# Reshaping a helical minibinder against a deaminase domain

A lone tryptophan supplied the only aromatic side chain in this site on a CMP/dCMP-type deaminase domain-containing protein. The rest of the site was mostly a helical face of mixed greasy and polar residues, together with a short loop. The binder was a 68-residue minibinder with four helices. All structures and binding effects described here were computed, and none has been tested by experiment.

Target sequence: MRYLSGSEEKKALEYLTKVTQIALSSTCERSRCGSIIVQNDEIIGSGFNSPPQNKEESRRCSDPKESYHKKVKDTTCCVHAEQRAIIDALRNNSNQLSSSRLYFIRVDEDGIPLHAGKPYCTICSKMALDVGIEEFVLWHEDGICVYDTNEYNTLSFQYSE

Starting binder: SVERYARRALAIAYLYFGKRADEFKERLEELGKDPDVTEEDVERLFDATLDEYLPEDEKRAAMAALRN

Folding the sequences together gives this model.
Amino acid sequence: MRYLSGSEEKKALEYLTKVTQIALSSTCERSRCGSIIVQNDEIIGSGFNSPPQNKEESRRCSDPKESYHKKVKDTTCCVHAEQRAIIDALRNNSNQLSSSRLYFIRVDEDGIPLHAGKPYCTICSKMALDVGIEEFVLWHEDGICVYDTNEYNTLSFQYSE
Amino acid sequence: SVERYARRALAIAYLYFGKRADEFKERLEELGKDPDVTEEDVERLFDATLDEYLPEDEKRAAMAALRN
């Protein structure tokens, strides 16, 4: 992983601003997120997290998790922002996914962007590896950090507090 | 809406100048007490706040982000 500085940092701030605006559209009650995928200075896919098809009748965020049978996987009702960005890129720009870069932002209830914690999403990083996304960008308290997607995947399986 | 535009401006402020955006948040809350507030009023406040915290090139980038 590496932290960005200078012109790279300024460029990433422009993309994180766009991702933040996308995250403002999220209807997720627990964690409102946005993601974009960039290749050659073009956004090739974008998404925010919400219930499947953006249908409120599919929302399950209020369900008590203990009410589900142990075979029920995954109990998160919302499609992840990263998953949607990948699906969007596959629909519209599939030939541009190889060696692309994914950006992620979470916002709070008021729409204020939040610093990311350590890599934790195994399902998102597995999908990103399969489609050829080369890098994940997170906004940490210490700065804008770029991970190789393989590194992000390894760290996500090693997540601990 | 003016409220949505103000939330967008606030989000950009936190990305560009971090916790100093708390002061902008307070100014936005004061501005919002006027029921006739417009998006232009929000934009003017944002521009004035940028003058306090950012060098000229970063100020232009942040203002362009709000307007797009």

At the start, binder helix 1 made most of the contacts. Its L15 lay against the target's tryptophan, W139, as well as T17 and P113. Binder R8, I12 and Y16 met target Q21, T17 and L13, respectively. Along the target's loop, binder L10 rested on I112, Y14 covered I112 and P113, and R7 hydrogen-bonded to the backbone of D110. From helix 4, binder D57 formed a salt bridge with target K10.

Each variant was made from the running best and compared with it. All swaps were in the binder.

## R8S

With R8S, in helix 1, the binder was predicted to bind more tightly. The arginine had leaned against target Q21, whereas the serine hydrogen-bonded to it, and binder A65 gained a contact with target T17. A short hydroxyl side chain probably suited the glutamine's amide while taking up less room. This variant became the running best.

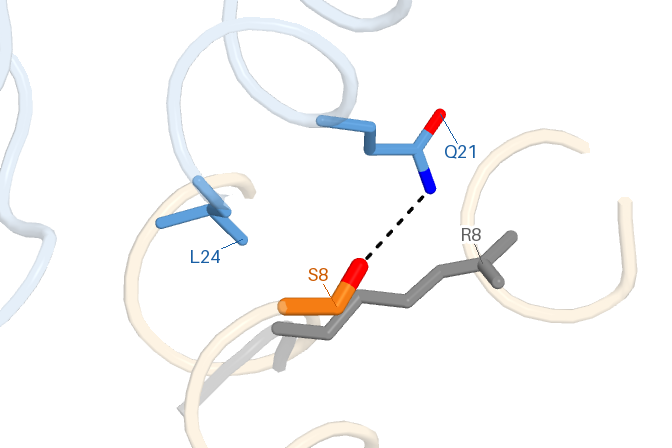
R8S beside target Q21 and L24, with the old side chain in gray, the new one in orange and target residues in blue. Dashes in these pictures mark polar contacts in a single prediction; some don't hold up in repeat predictions, and the text doesn't count them.

## A65G

Predicted affinity was higher again after A65G, in helix 4. Glycine gave up the alanine's contact with target T17 but kept the backbone hydrogen bond to Q21. Glycine usually costs a helix some stability, so the gain is not obvious from the contacts; perhaps losing the methyl group let the backbone settle more comfortably against the target. The swap was kept.

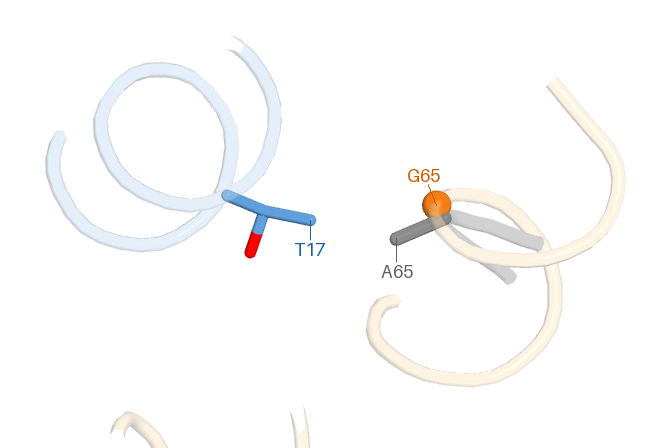
A65G shown with target T17.

## E58W

The calculation strongly disfavored E58W. The helix 4 glutamate had rested against target K10, and with tryptophan there, the binder could not be placed reliably. A large, rigid ring may have fitted poorly where a flexible acid had sat beside a lysine. The swap was dropped.

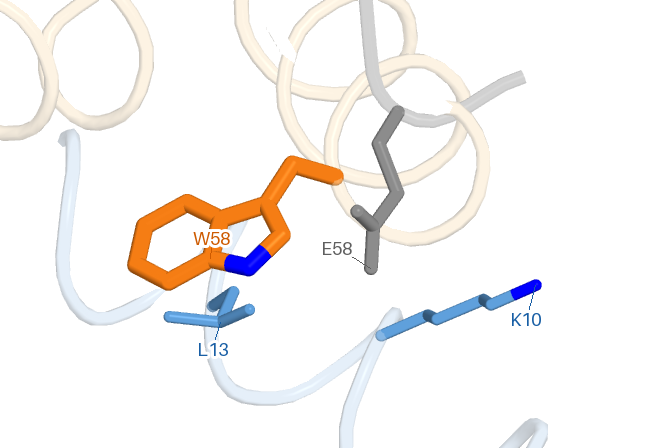
E58W overlaid on the earlier design's pose, near target K10 and L13.

## R7F, D57W, E58Q and N68E

Together, R7F, D57W, E58Q and N68E were predicted to bind far more weakly. Binder R7 and N68 had only grazed target L24 and K18, while D57 and E58 had both engaged target K10. The variant yielded no trustworthy complex and was discarded. Removing both acids beside the lysine was a plausible cause, though no swap was isolated.

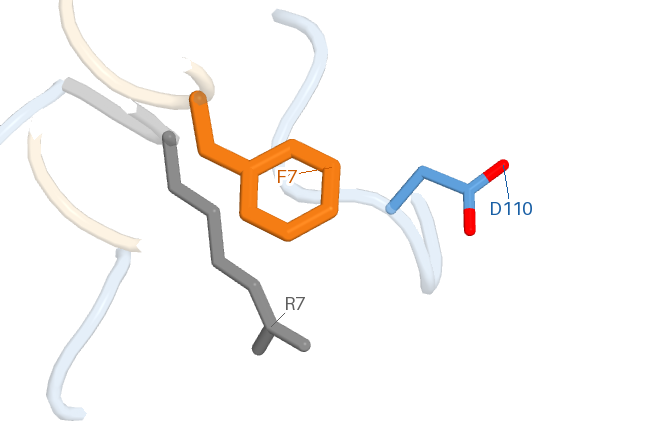
R7F shown with target D110.

## S8Q, E26R, E29R and G65A

Predicted affinity was much lower with S8Q, E26R, E29R and G65A. Both hydrogen bonds to target Q21 disappeared, as glutamine at binder position 8 and alanine at 65 merely brushed it. Binder A61 also lost target E14, although binder L10 picked up I112. Positions 26 and 29, in helix 2, had no lasting target contact before or after. Added bulk around Q21 seemed the likeliest problem, and the set was not kept.

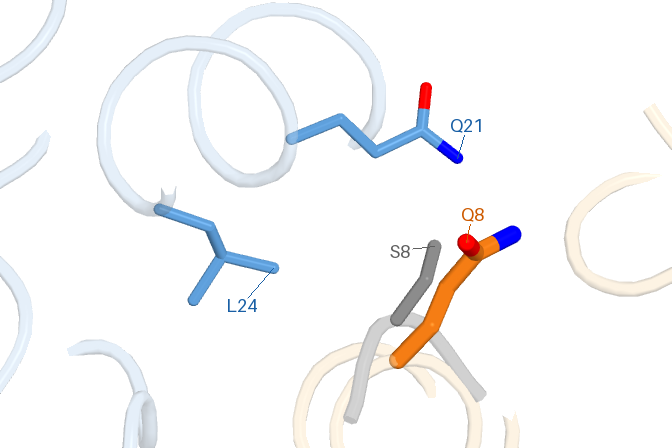
S8Q beside target Q21 and L24.

## E26R, D36G, E40A and D47S

Combining E26R, D36G, E40A and D47S left predicted affinity about the same. These positions, in helix 2, the following loop and helix 3, stayed clear of the target in both designs. Removing four negative charges away from the interface apparently mattered little overall, and the running best stood.

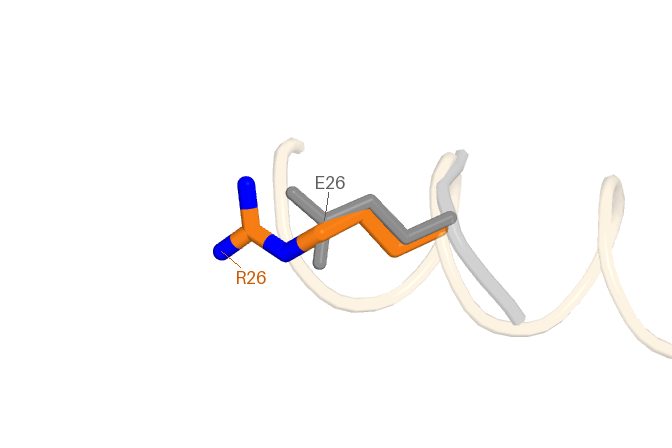
E26R, with no target residue close enough to be drawn.

## I12L and Y16R

The helix 1 pair I12L and Y16R was heavily disfavored by the calculation. Isoleucine had nestled against target T17, but leucine made only glancing contact with T17 and L13. Arginine still met target L13, as the tyrosine had.

Further away, binder D57 lost its salt bridge to K10, G65 its hydrogen bond to Q21, and A61 its contact with E14. Binder A11 newly met target T20, and A61 met K10. This pattern suggested that changes on helix 1 had shifted how helix 4 sat. Neither swap was retained.

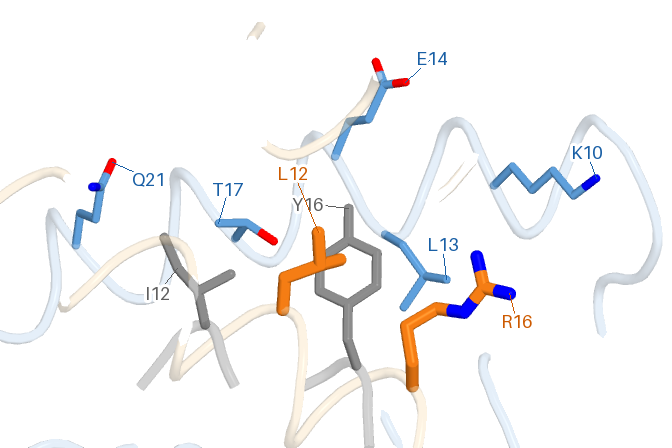
Y16R and I12L among target K10, L13, E14, T17 and Q21.

## N68R

At the binder's last residue, N68R made no appreciable difference to predicted binding. The asparagine had skimmed target K18, and the arginine found no regular partner, as is common at a chain end. Binder R4 gained a hydrogen bond to target S25 without a net benefit, so the running best was unchanged.

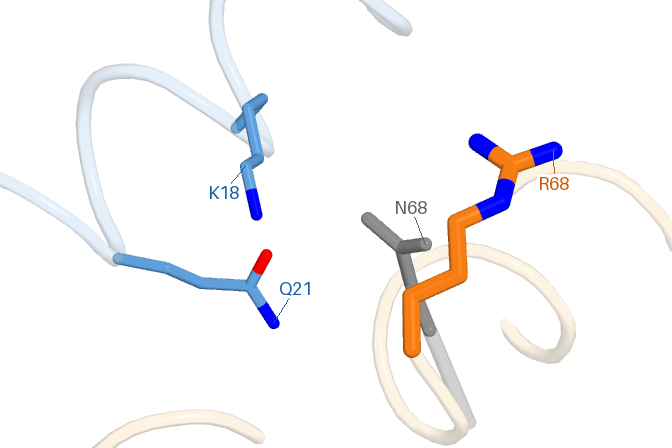
N68R near target K18 and Q21.

## E40A

On its own, E40A was essentially neutral in the calculation. Neither side chain at this helix 3 position held a contact with the target, in keeping with the earlier variant that included the swap. It was not carried forward.

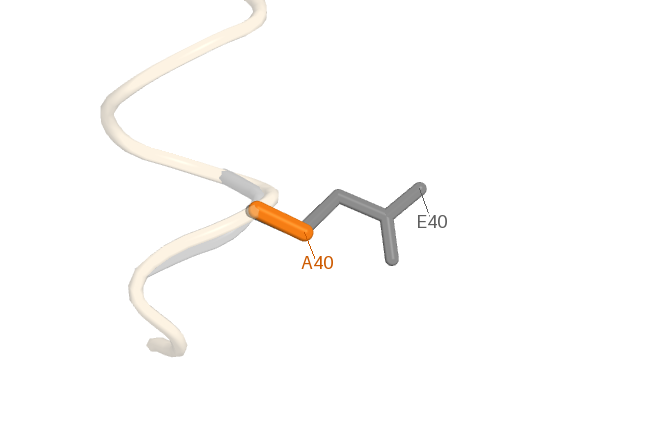
E40A, with no target residue near enough to show.

## D57K

The D57K variant was predicted to bind more weakly. The helix 4 aspartate had paired with target K10, whereas lysine made no sustained contact and could not form that salt bridge. As a single swap, this was direct support for the value of the pairing. Aspartate stayed.

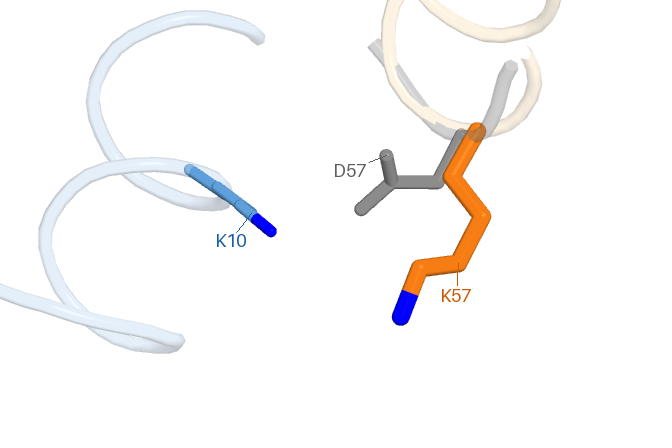
D57K beside target K10.

## K25R, R27Q, E29R and E52K

The calculation favored the combination of K25R, R27Q, E29R and E52K. In helix 2, K25 had only just reached target D110 and I112, but R25 formed a salt bridge with D110. Arginine's broad guanidinium group can offer a carboxylate two hydrogen bonds, which may explain the firmer pairing.

Binder R4 also gained a hydrogen bond to target S25, and binder L10 a contact with I112. The other three positions remained off the interface. K25R was thus the likeliest contributor, but it was never tried alone. All four swaps entered the running best.

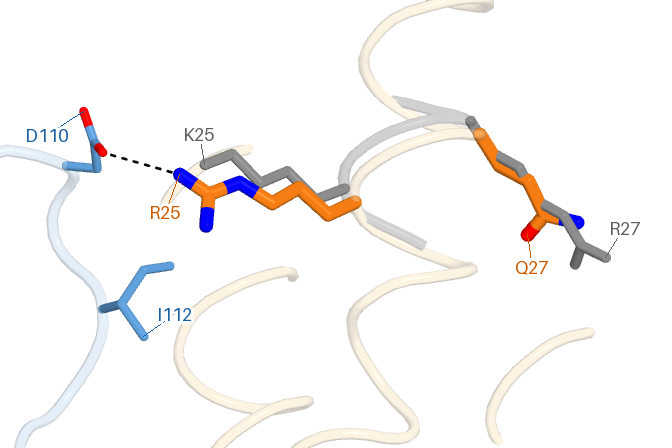
K25R and R27Q shown with target D110 and I112.

## D57E and L66Q

Two helix 4 swaps, D57E and L66Q, lowered predicted affinity sharply. Glutamate kept the negative charge yet lost the salt bridge to target K10, suggesting that side-chain length mattered too. At position 66, a faint contact with target Q21 became a backbone hydrogen bond, which did not rescue the variant. The loss could not be divided between the swaps, and both were dropped.

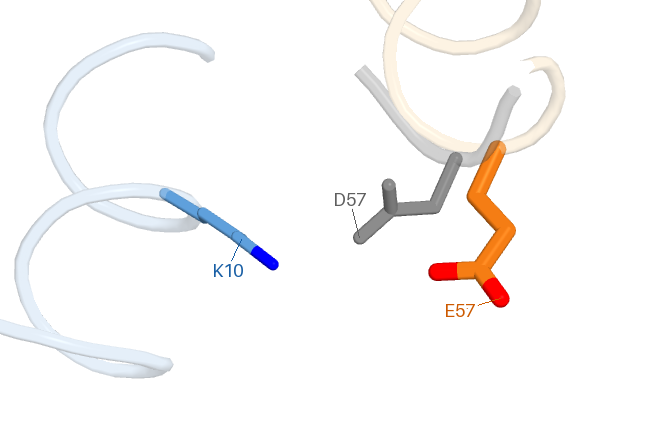
D57E beside target K10.

## Y14D

Y14D, in helix 1, was predicted to bind much more weakly. Aspartate still touched target I112 and P113, but a small charged group is a poor substitute for an aromatic ring on such nonpolar surfaces. Binder R7 and R25 also lost their hydrogen bond and salt bridge to target D110, so the tyrosine may have helped seat the binder along the whole loop. It was retained.

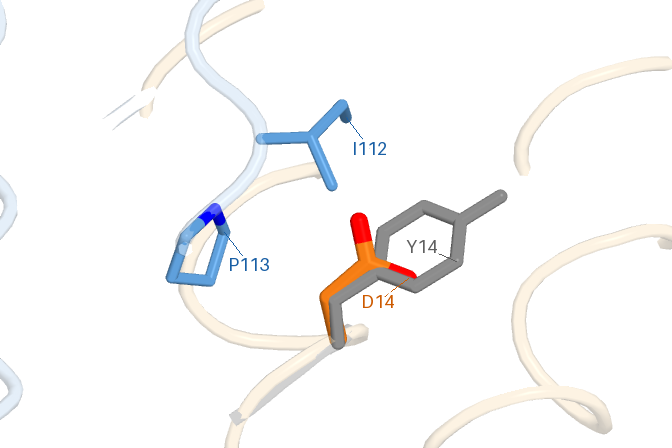
Y14D against target I112 and P113.

## I12T

Predicted affinity was far lower after I12T. Threonine stayed against target T17, and binder E58 even gained a salt bridge to target K10, so the contacts alone did not explain the drop. Threonine branches like isoleucine but is smaller and polar, and it may have filled the space less well. Together with the earlier leucine variant, this hinted that both shape and greasiness mattered. Isoleucine remained.

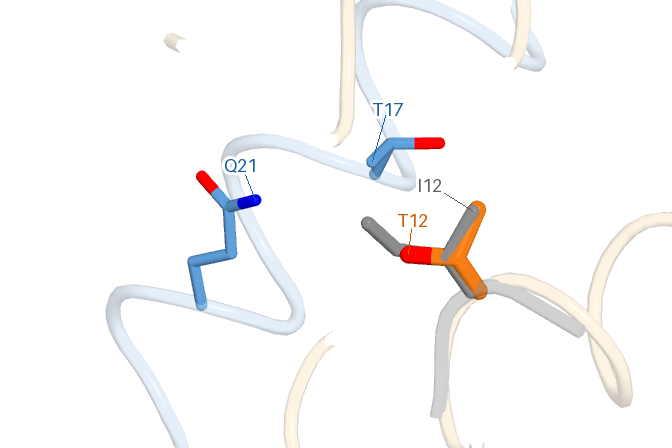
I12T near target T17 and Q21.

## F17I and E39R

With F17I and E39R, the binder was predicted to bind more tightly. Neither position, in helices 1 and 3 respectively, held a target contact before or after, and binder R7 lost its hydrogen bond to the backbone of target D110. The contacts therefore left the gain unexplained, although internal packing or overall charge might have played a part. Both swaps joined the running best.

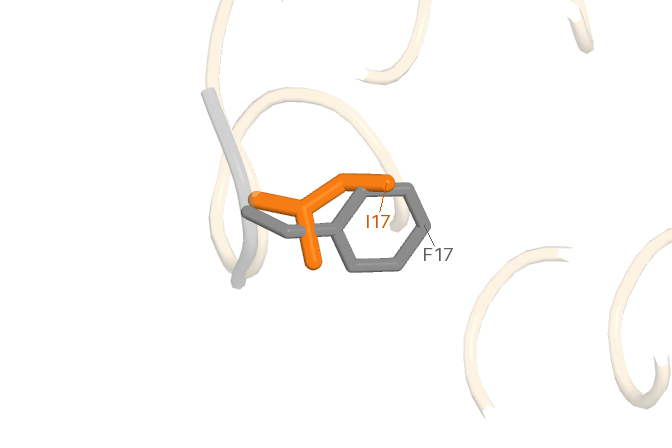
F17I, with no target residue within drawing range.

## S8G, L10I, L15E and E58R

The set S8G, L10I, L15E and E58R was strongly disfavored by the calculation. The original residues had all engaged the target: S8 at Q21, L10 at I112, E58 at K10, and L15 across L13, L16, T17 and W139. The variant had no dependable binding arrangement and was set aside. A charge in that greasy hollow, a missing hydroxyl, or an arginine facing a lysine could each have contributed.

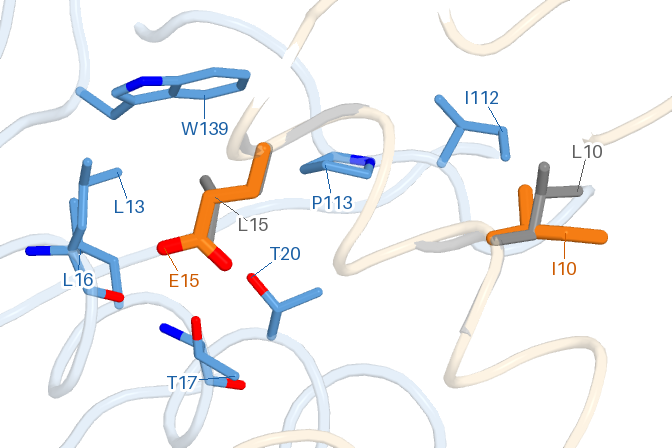
L15E and L10I overlaid on the earlier design's pose, among target L13, L16, T17, T20, I112, P113 and W139.

## L15A and L66A

Shortening two leucines, with L15A and L66A, made predicted affinity much lower. Binder L15 had filled the hollow beside target W139, while L66 had only brushed Q21. Again the modeled placement was too uncertain to give new contacts. Emptying the hollow seemed the more probable cause, though the swaps were not separated, and both leucines stayed.

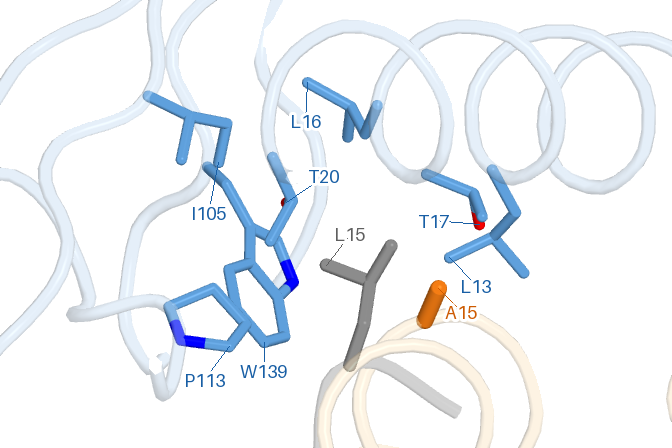
L15A surrounded by target L13, L16, T17, T20, I105, P113 and W139.

## A11N and Y16H

The variant with A11N and Y16H, both in helix 1, was predicted to bind far more weakly. Alanine had lightly touched target T20, L24, G111 and P113. Asparagine pressed against T20 and P113 and hydrogen-bonded to the G111 backbone, while histidine kept the tyrosine's contact with L13.

Binder R7 gained contacts with target L24 and D110, and binder L15 moved from L13 to P113. Binder E58 lost target K10, and A61 lost E14. The larger residue at position 11 may have tipped the binder toward the loop at the expense of helix 4, but histidine could also have contributed. Neither swap was kept.

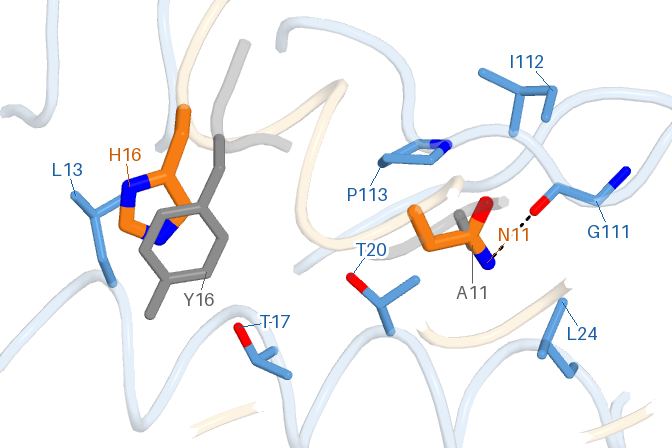
A11N and Y16H among target L13, T17, T20, L24, G111, I112 and P113.

## The final design

The best design overall was the F17I and E39R variant, which also carried R8S, A65G, K25R, R27Q, E29R and E52K. It was predicted to bind far more tightly than the starting binder, with a confidently modeled interface.

Final binder: SVERYARSALAIAYLYIGKRADEFREQLRELGKDPDVTREDVERLFDATLDKYLPEDEKRAAMAGLRN

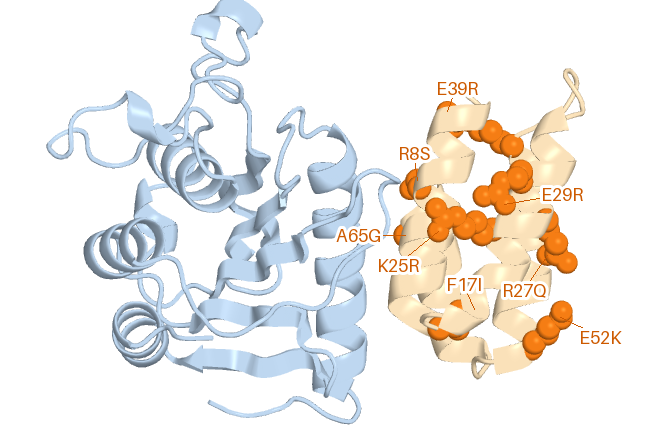
The whole final complex, with the target in pale blue, the binder in pale orange and side chains that differ from the start as orange spheres.

## What this target wants from a binder

The predictions favored a nonpolar core on binder helix 1: L15 in the hollow formed by target L13, L16, T17 and W139, I12 against T17, and Y14 over I112 and P113. Binder L10 and Y16 completed this surface at target I112 and L13. Smaller, polar replacements at positions 12 and 14 were costly even alone, while the evidence for 10, 15 and 16 came only from combined swaps.

Around target Q21, the calculation preferred small residues, with serine at binder position 8 and glycine at 65 supplying side-chain and backbone hydrogen bonds. At the edges, the favored designs set aspartate at 57 and glutamate at 58 against target K10, and arginine at 25 against D110. Binder R4 at target S25 and A61 at E14 rounded out the interface.

The predictions argued against shrinking or charging the core, losing the salt bridge from position 57, and putting a bulky ring at 58. More tentatively, they disfavored enlarging positions 8 and 11. An extra hydrogen bond or salt bridge did not by itself signal higher predicted affinity, especially when the core had been disturbed to gain it.